# Mutating a minibinder against a DnaJ C-terminal domain

The target was a chaperone DnaJ C-terminal domain-containing protein from unclassified Gemmatimonadota.

Target sequence: MDIHCTVPINIAQAVFGTRLKVRTLDGRRMVLKIPPGTSPGQKFRIRAQGVEKNGTRGDQLVEVTVSVPERLSPEQEELFKQFADRAGLKY

Starting binder sequence: SKSLEDLFYEVEELLYDKGMNLEVMKKALEVVKEWPGADPEKVKKMERLLKEVEALSPSDRRKIAKLADEFEDVWIDVRDDFLDSQ

Modelled complex:
Amino acid sequence: MDIHCTVPINIAQAVFGTRLKVRTLDGRRMVLKIPPGTSPGQKFRIRAQGVEKNGTRGDQLVEVTVSVPERLSPEQEELFKQFADRAGLKY
Amino acid sequence: SKSLEDLFYEVEELLYDKGMNLEVMKKALEVVKEWPGADPEKVKKMERLLKEVEALSPSDRRKIAKLADEFEDVWIDVRDDFLDSQ
Repeated sequence: MDIHCTVPINIAQAVFGTRLKVRTLDGRRMVLKIPPGTSPGQKFRIRAQGVEKNGTRGDQLVEVTVSVPERLSPEQEELFKQFADRAGLKY
Repeated sequence: SKSLEDLFYEVEELLYDKGMNLEVMKKALEVVKEWPGADPEKVKKMERLLKEVEALSPSDRRKIAKLADEFEDVWIDVRDDFLDSQ
């Protein structure tokens, strides 16, 4: 019926949104829109790209994960701290 | 002749390979107009966006990119409507 896959996006893509190029079961290439403000674990549906069973066809569900940088340069760290301070994010 | 579904997937392949450029916009609108079930307001929006792009100089790349992004958003909505209707 439905099929599931997981695609990683980075924090900028999660915040600003992005368009993902995904492959379906039939090998088709399709573009999936990821909206701004997407959280880890959110699922997005590509209609009618799942498994056909008993005359019905499910969807392809794309779950996004969000990758954070493992290491920041000193400049990147300072910029991110400034963002966090202004956004009220505790660290 | 090709089915309407085949035509929708052809637009997706072009979009994937080339992005939403003027050629792909024209093809996408042509395909959507072949579908009687398309939301007429969405079709009108695609027509307006295409006409705006056609009126710009090719050197107006930032403006063209913005209009192309809007066109692509509508295309995705219409594509999903079509796939849901099948």

All structures and binding outcomes here came from computation, and none was checked by experiment.

## Round 1: Tyr9Arg and Asp17Leu

Mutating the binder's first helix with Tyr9Arg and Asp17Leu gave a predicted loss against the starting design. Tyr9 had rested against target Arg28 and Met30 and hydrogen-bonded to Gln49, while Asp17 had formed a salt bridge with target Arg29. The variant could not be placed reliably on the target. Adding positive charge near one arginine and removing the partner of another could each have hurt, and the starting design remained the current lead.

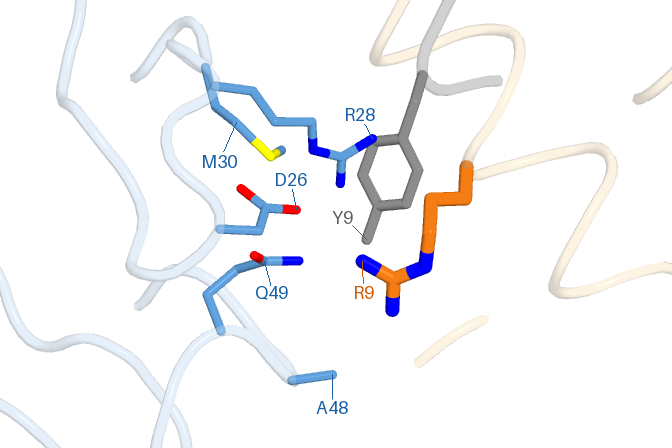
Tyr9Arg is shown near target Arg28, Met30 and Gln49, with the old side chain gray, the new one orange and target residues blue. Dashes in these pictures mark polar contacts in a single prediction; some don't hold up in repeat predictions, and the text doesn't count them.

## Round 2: Asp69Arg and Glu72Gln

Computed binding went down with Asp69Arg and Glu72Gln, both in the binder's fourth helix. Each original acid had formed a salt bridge with Arg19, on a target strand. The mutations reversed one charge and neutralized the other, and no dependable bound structure emerged. Repulsion between the new arginine and target Arg19 was a plausible cause, though the pair's effects could not be separated.

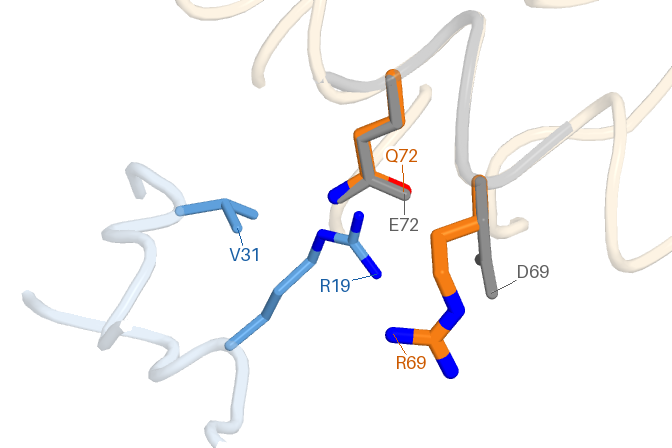
Asp69Arg and Glu72Gln are laid onto the earlier design's pose beside target Arg19 and Val31.

## Round 3: Glu72Ala

Glu72Ala alone produced a large predicted gain and became the current lead. Alanine gave up the salt bridge with target Arg19 but still touched that residue. Elsewhere, binder Tyr16 gained contact with target Met30 and Val31, and binder Asp80 with target Arg47. The smaller side chain may have let the helices settle more favorably, which would make this salt bridge less useful than the room it occupied.

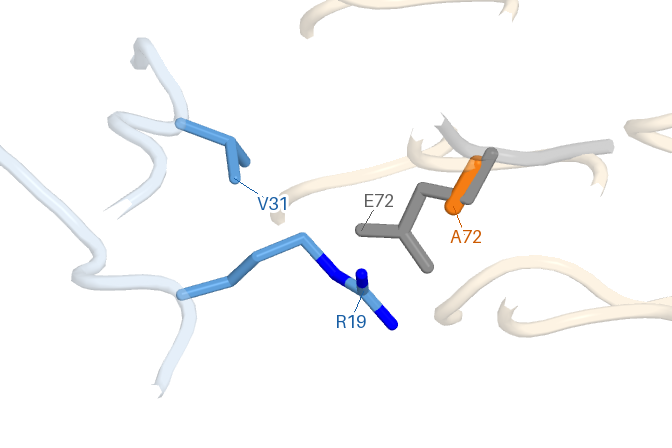
Glu72Ala is shown with target Arg19 and Val31.

## Round 4: Glu12Asp

Predicted affinity was lower after Glu12Asp in the first helix, so the lead stood. Like glutamate, aspartate touched target Met30 and hydrogen-bonded to the backbone of Val31. However, binder Tyr16 lost contact with target Val31, and binder Asp80 with target Arg47. In this setting, keeping the hydrogen bond with a shorter side chain may have required a small, unfavorable adjustment of the binder.

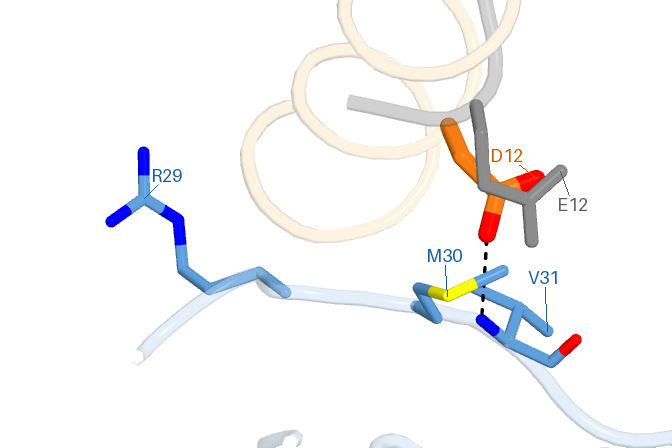
Glu12Asp is shown with target Arg29, Met30 and Val31.

## Round 5: Tyr16Phe and Asp69Asn

The variant carrying Tyr16Phe and Asp69Asn was expected to be a much weaker binder than the current lead. Without the tyrosine hydroxyl, residue 16 in the first helix stayed against target Lys21 and Arg29 but no longer reached Met30 or Val31. Asn69 replaced a salt bridge to target Arg19 with neutral hydrogen bonding. Either the reduced packing or the missing charge could have been responsible.

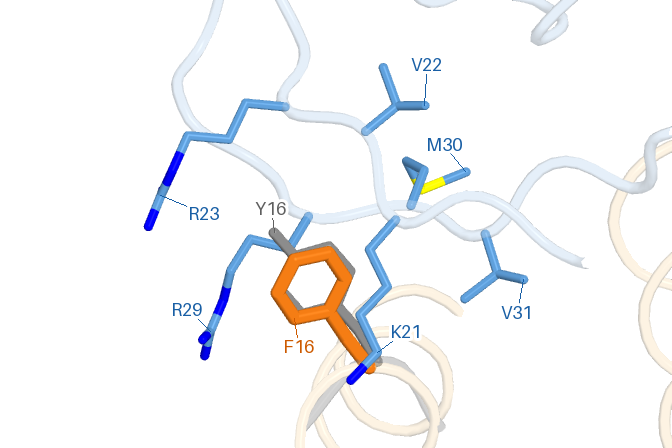
Tyr16Phe is shown among target Lys21, Arg29, Met30 and Val31.

## Round 6: Asp84Ser

Asp84Ser, near the end of the fourth helix, made the binder less likely to bind, by the model, and was not kept. Serine still touched Arg47 in a target loop, but offered a hydrogen bond where aspartate had made a salt bridge. Binder Asp80 also lost its packing and salt bridge with that arginine, suggesting that the whole helix end held the loop less well in this design.

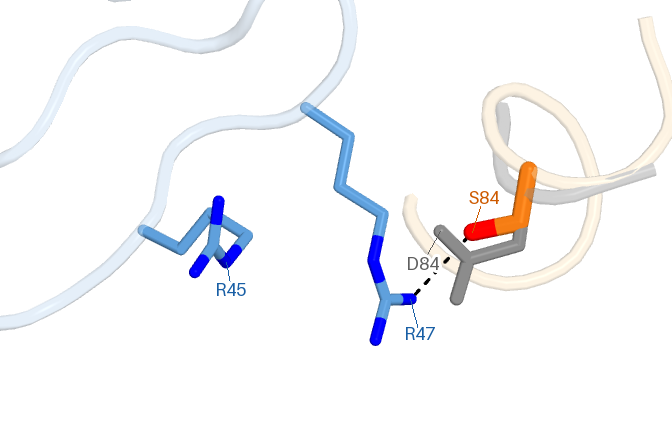
Asp84Ser is shown with target Arg45 and Arg47.

## Round 7: Asp17Lys

A large predicted loss followed Asp17Lys. The binder's aspartate had lain against target Arg29 in a salt bridge, and lysine put a positive charge close to it instead. Binder Tyr16 also lost contact with target Met30 and Val31, and the salt bridge from binder Asp80 to target Arg47 disappeared. Local repulsion seemed to have disturbed the interface well beyond the mutated site.

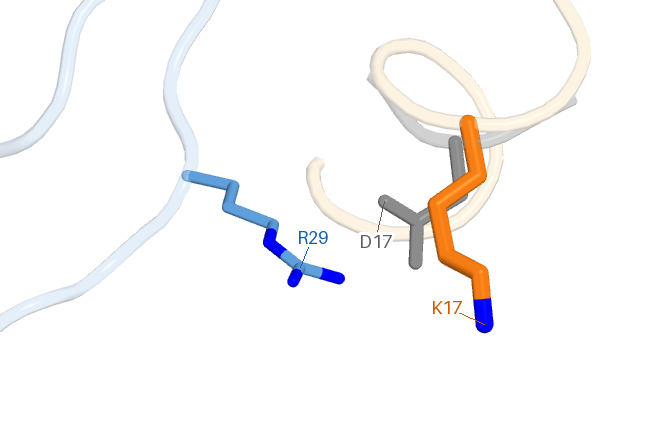
Asp17Lys is shown beside target Arg29.

## Round 8: Tyr16Trp and Asp84Tyr

With Tyr16Trp and Asp84Tyr, computed binding fell sharply. The larger ring of binder Trp16 reached target Val22 but lost Val31. Binder Tyr84 lay against target Arg45 and Arg47 without aspartate's salt bridge, and binder Asp80 lost its hold on Arg47. The new aromatic contacts apparently did not make up for what was displaced, though neither mutation could be blamed alone.

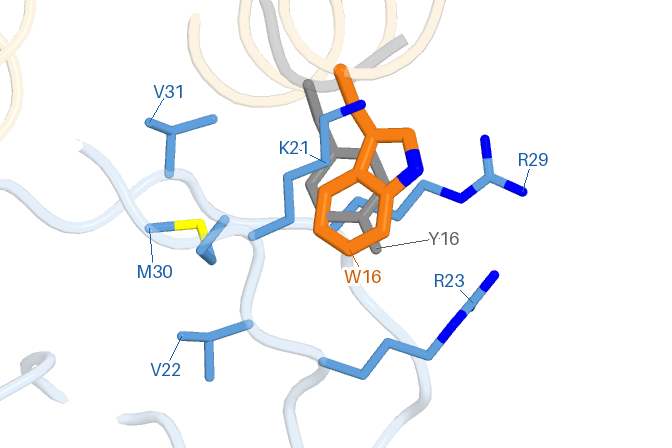
Tyr16Trp is shown among target Lys21, Val22, Arg29, Met30 and Val31.

## Round 9: Glu13Gln and Asp84Gln

Predicted affinity was far lower for Glu13Gln combined with Asp84Gln. In the first helix, Gln13 hydrogen-bonded to target Arg29 and its backbone in place of a salt bridge, and binder Tyr9 gained a hydrogen bond to target Arg28. Gln84 touched target Arg47 without pairing charges, while binder Asp80 again lost that arginine. Neutral hydrogen bonds appeared to be a poor exchange for these salt bridges taken together.

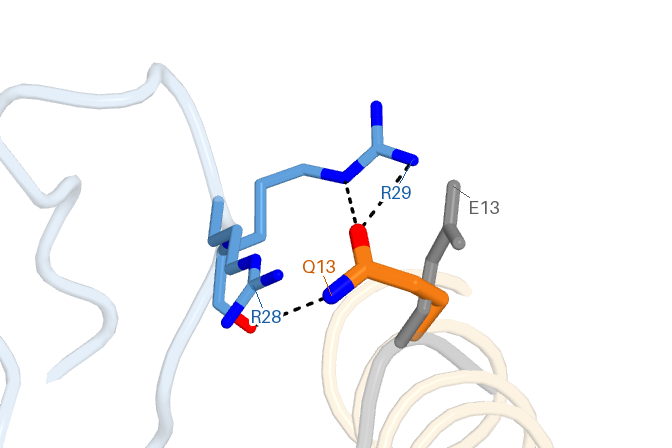
Glu13Gln is shown with target Arg28 and Arg29.

## Round 10: Glu13Met and Arg79Pro

Glu13Met with Arg79Pro left the binder much less likely to bind, by the model. Methionine could not replace the salt bridge from binder Glu13 to target Arg29. Binder Arg79, in the fourth helix, had lain along target Met30 and hydrogen-bonded to the Val31 backbone. Proline cannot donate that bond and tends to disrupt helices, which may have contributed to the lack of a credible docked structure.

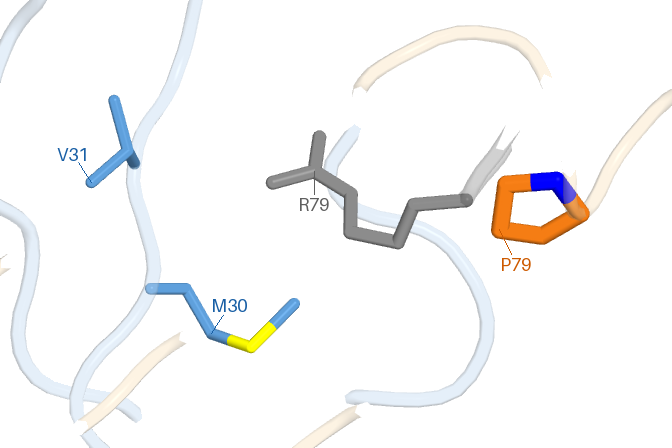
Arg79Pro is laid onto the earlier design's pose near target Met30 and Val31.

## Round 11: Tyr16Phe and Ile76Met

Pairing Tyr16Phe with Ile76Met brought a large predicted loss. Binder Phe16 again fell short of target Met30 and Val31. In the fourth helix, Met76 kept isoleucine's contacts with target Arg19 and Lys33 and added Val31. The recurring loss of packing pointed toward Tyr16Phe, but that remained an inference because a second mutation accompanied it both times.

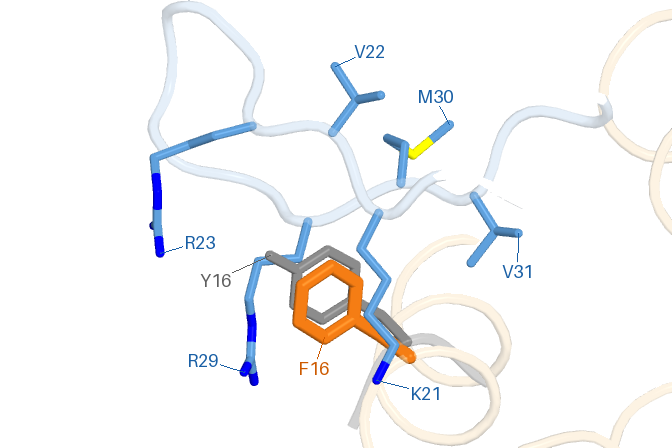
Tyr16Phe is shown with target Lys21, Arg29, Met30 and Val31.

## Round 12: Glu12Thr

On its own, Glu12Thr was expected to make a far weaker binder. Glutamate had touched target Met30 and hydrogen-bonded to the Val31 backbone, and with threonine the model found no convincing placement. A short, branched, neutral side chain probably could not reach the strand's backbone as a carboxylate did, and threonine also suits helices less well.

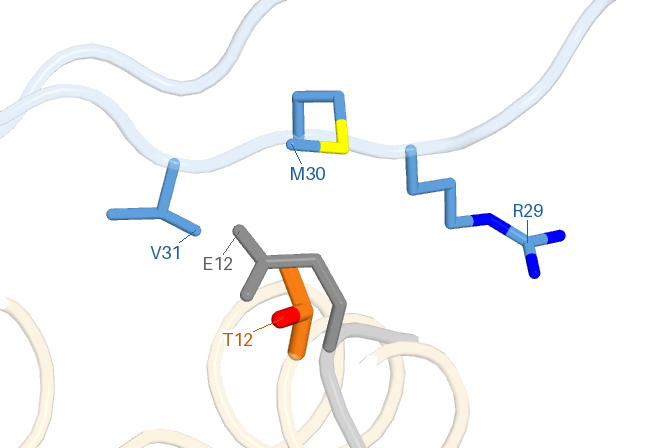
Glu12Thr is shown with target Arg29, Met30 and Val31.

## Round 13: Leu15Phe and Asp84Ser

Computed binding went up with Leu15Phe and Asp84Ser, and this variant became the current lead. Phe15 in the first helix lay against target Val31, as leucine had. Ser84 only grazed target Arg47, and neither it nor binder Asp80 formed a salt bridge there. Since Asp84Ser alone had been unfavorable in round 6, the gain probably came from phenylalanine, whose broader ring may have covered the hydrophobic valine better.

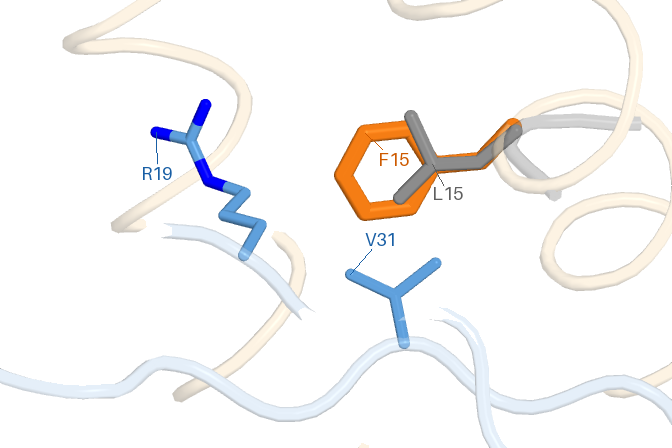
Leu15Phe is shown with target Arg19 and Val31.

## Round 14: Glu12Leu and Phe15Thr

Against the new lead, Glu12Leu and Phe15Thr gave a large predicted loss, and the binder's position became uncertain. Both original residues had engaged target Val31, Glu12 through a hydrogen bond to its backbone and Phe15 through packing. Leucine's side chain cannot form that bond and threonine offers little hydrophobic surface, so both holds on this residue were probably weakened together.

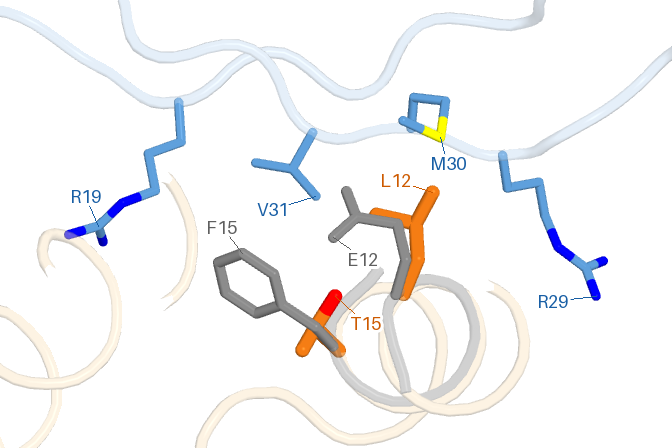
Glu12Leu and Phe15Thr are laid onto the earlier design's pose near target Arg19, Arg29, Met30 and Val31.

## Round 15: Glu12Phe and Ile76Val

The combination of Glu12Phe and Ile76Val had much lower predicted affinity, with no trustworthy bound arrangement. Binder Ile76 had made only glancing contact with target Arg19, Val31 and Lys33. Phenylalanine at binder position 12 removed the carboxylate that bonded to the target backbone, making it the likelier culprit in light of round 12, although the valine was not tested separately.

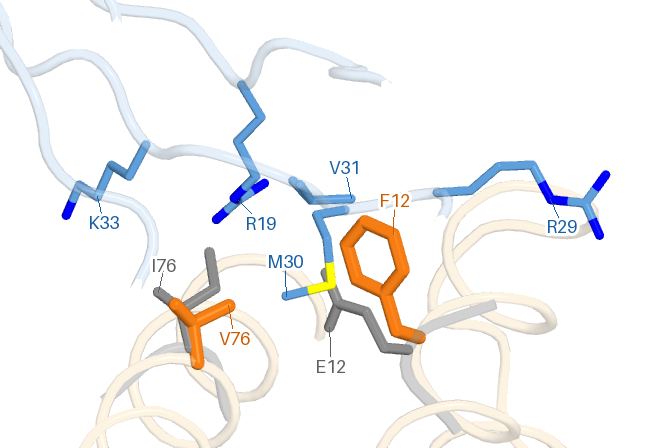
Glu12Phe and Ile76Val are laid onto the earlier design's pose near target Arg19, Met30, Val31 and Lys33.

## Round 16: Phe15Leu and Asp69Glu

Computed binding dropped steeply with Phe15Leu and Asp69Glu. The restored binder Leu15 still touched target Val31, but binder Tyr16 lost contact with target Met30. Binder Glu69 kept a backbone hydrogen bond with target Arg19 yet lost the salt bridge, despite carrying the same charge as aspartate. Giving up the ring and lengthening the acid could both have spoiled the fit.

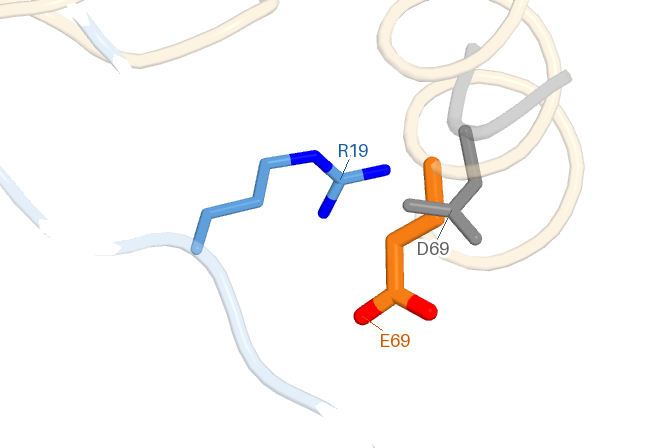
Asp69Glu is shown beside target Arg19.

## Round 17: Asp17Asn

Asp17Asn left predicted affinity essentially unchanged, and the current lead was retained. Asparagine hydrogen-bonded to target Arg29 in place of the salt bridge, while binder Glu13 stopped packing against that arginine. Together with round 7, this suggested that binder position 17 could do without a negative charge but did not tolerate a positive one.

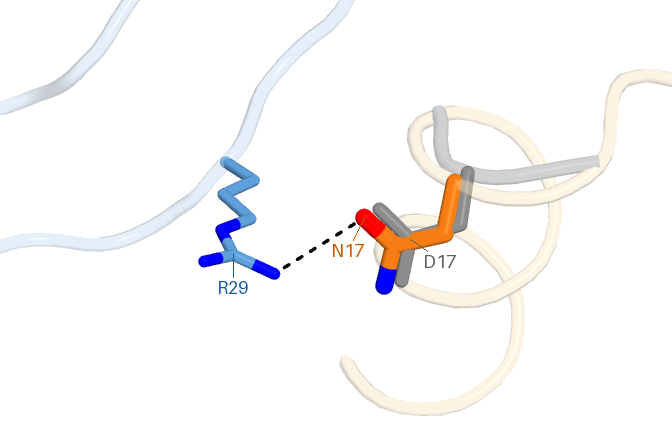
Asp17Asn is shown beside target Arg29.

## Round 18: Glu12Asp and Leu83Phe

Glu12Asp together with Leu83Phe yielded a predicted gain and became the current lead. The binder shifted on the target. In the fourth helix, Phe83 lay against target Met30, whereas leucine had touched Arg47. Binder Asp12 kept the hydrogen bond to the target Val31 backbone and now touched Val31 instead of Met30.

Binder Asp6 gained a salt bridge with target Arg28, and binder Tyr9 switched its hydrogen bond from target Gln49 to Asp26. Less favorably, binder Glu13 left target Arg29, and binder Glu5 approached the like-charged target Asp26. Glu12Asp alone had hurt an earlier lead, so the ring's fit against methionine may have favored a pose that suited the shorter acid. Phe83 was not tested alone, however.

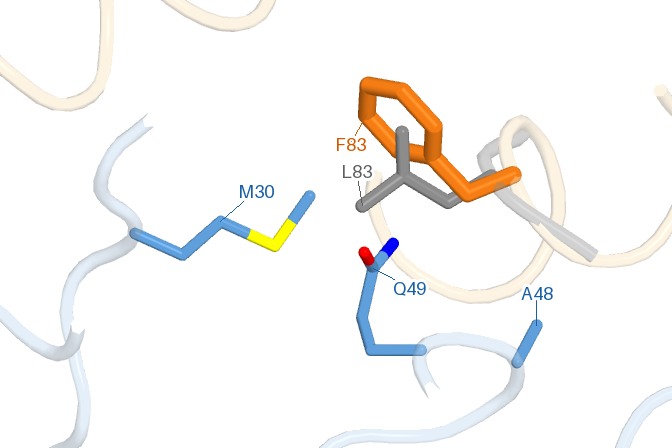
Leu83Phe is shown near target Met30, Ala48 and Gln49, with the old binder laid onto the new pose.

## Round 19: Tyr16Phe and Arg79Gln

With Tyr16Phe and Arg79Gln, the design was far less likely to bind, by the model, and could not be docked with any certainty. In the shifted lead, binder Tyr16 had lain against target Arg19, Leu20 and Lys21, with a backbone hydrogen bond to Arg19. Binder Arg79 had still touched target Met30 and bonded to the Val31 backbone. Losing the hydroxyl, losing arginine's reach, or both could have explained the result.

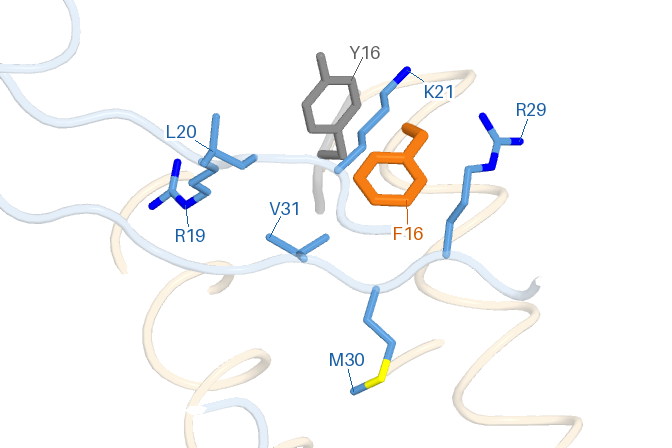
Tyr16Phe is shown with target Arg19, Leu20, Lys21, Arg29, Met30 and Val31.

## The final design

The best design was the lead from round 18, carrying Glu12Asp, Leu15Phe, Glu72Ala, Leu83Phe and Asp84Ser. Its interface was modelled with confidence, and it was expected to be a much stronger binder than the starting design.

Final binder sequence: SKSLEDLFYEVDELFYDKGMNLEVMKKALEVVKEWPGADPEKVKKMERLLKEVEALSPSDRRKIAKLADEFADVWIDVRDDFFSSQ

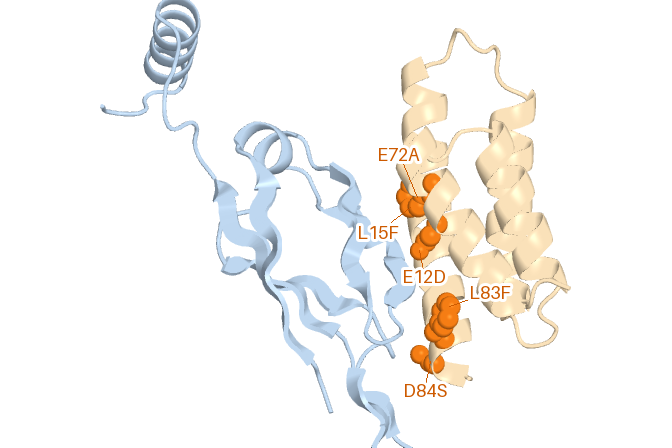
The final complex is shown with the target pale blue, the binder pale orange and the side chains that differ from the start as orange spheres.

## What the target wanted from a binder

The predictions favored a binder that engaged the target strand at Met30 and Val31 from two helices. An acid at binder position 12 and arginine at 79 hydrogen-bonded to the Val31 backbone, and every variant lacking either fared much worse. Aromatic rings supplied the packing: binder Tyr9 and Phe83 against target Met30, Phe15 against target Arg19, Val31 and Lys33, and Tyr16 against target Arg19, Leu20 and Lys21. At binder position 72, small alanine was strongly preferred to glutamate.

Around this core, the predictions favored acids facing the target's basic residues. In the final pose, binder Asp6 paired with target Arg28, Glu13 with target Lys21, Asp69 and Asp73 with target Lys33, and Asp77 and Asp81 with target Arg47. Not every charge was needed, since asparagine was tolerated at binder position 17 and serine was carried along at 84.

The predictions disfavored positive charge facing the target's arginines and neutral replacements at binder position 12. Proline at 79 and replacements for Tyr16 or Asp69 also appeared only in poorer variants, although always alongside another mutation.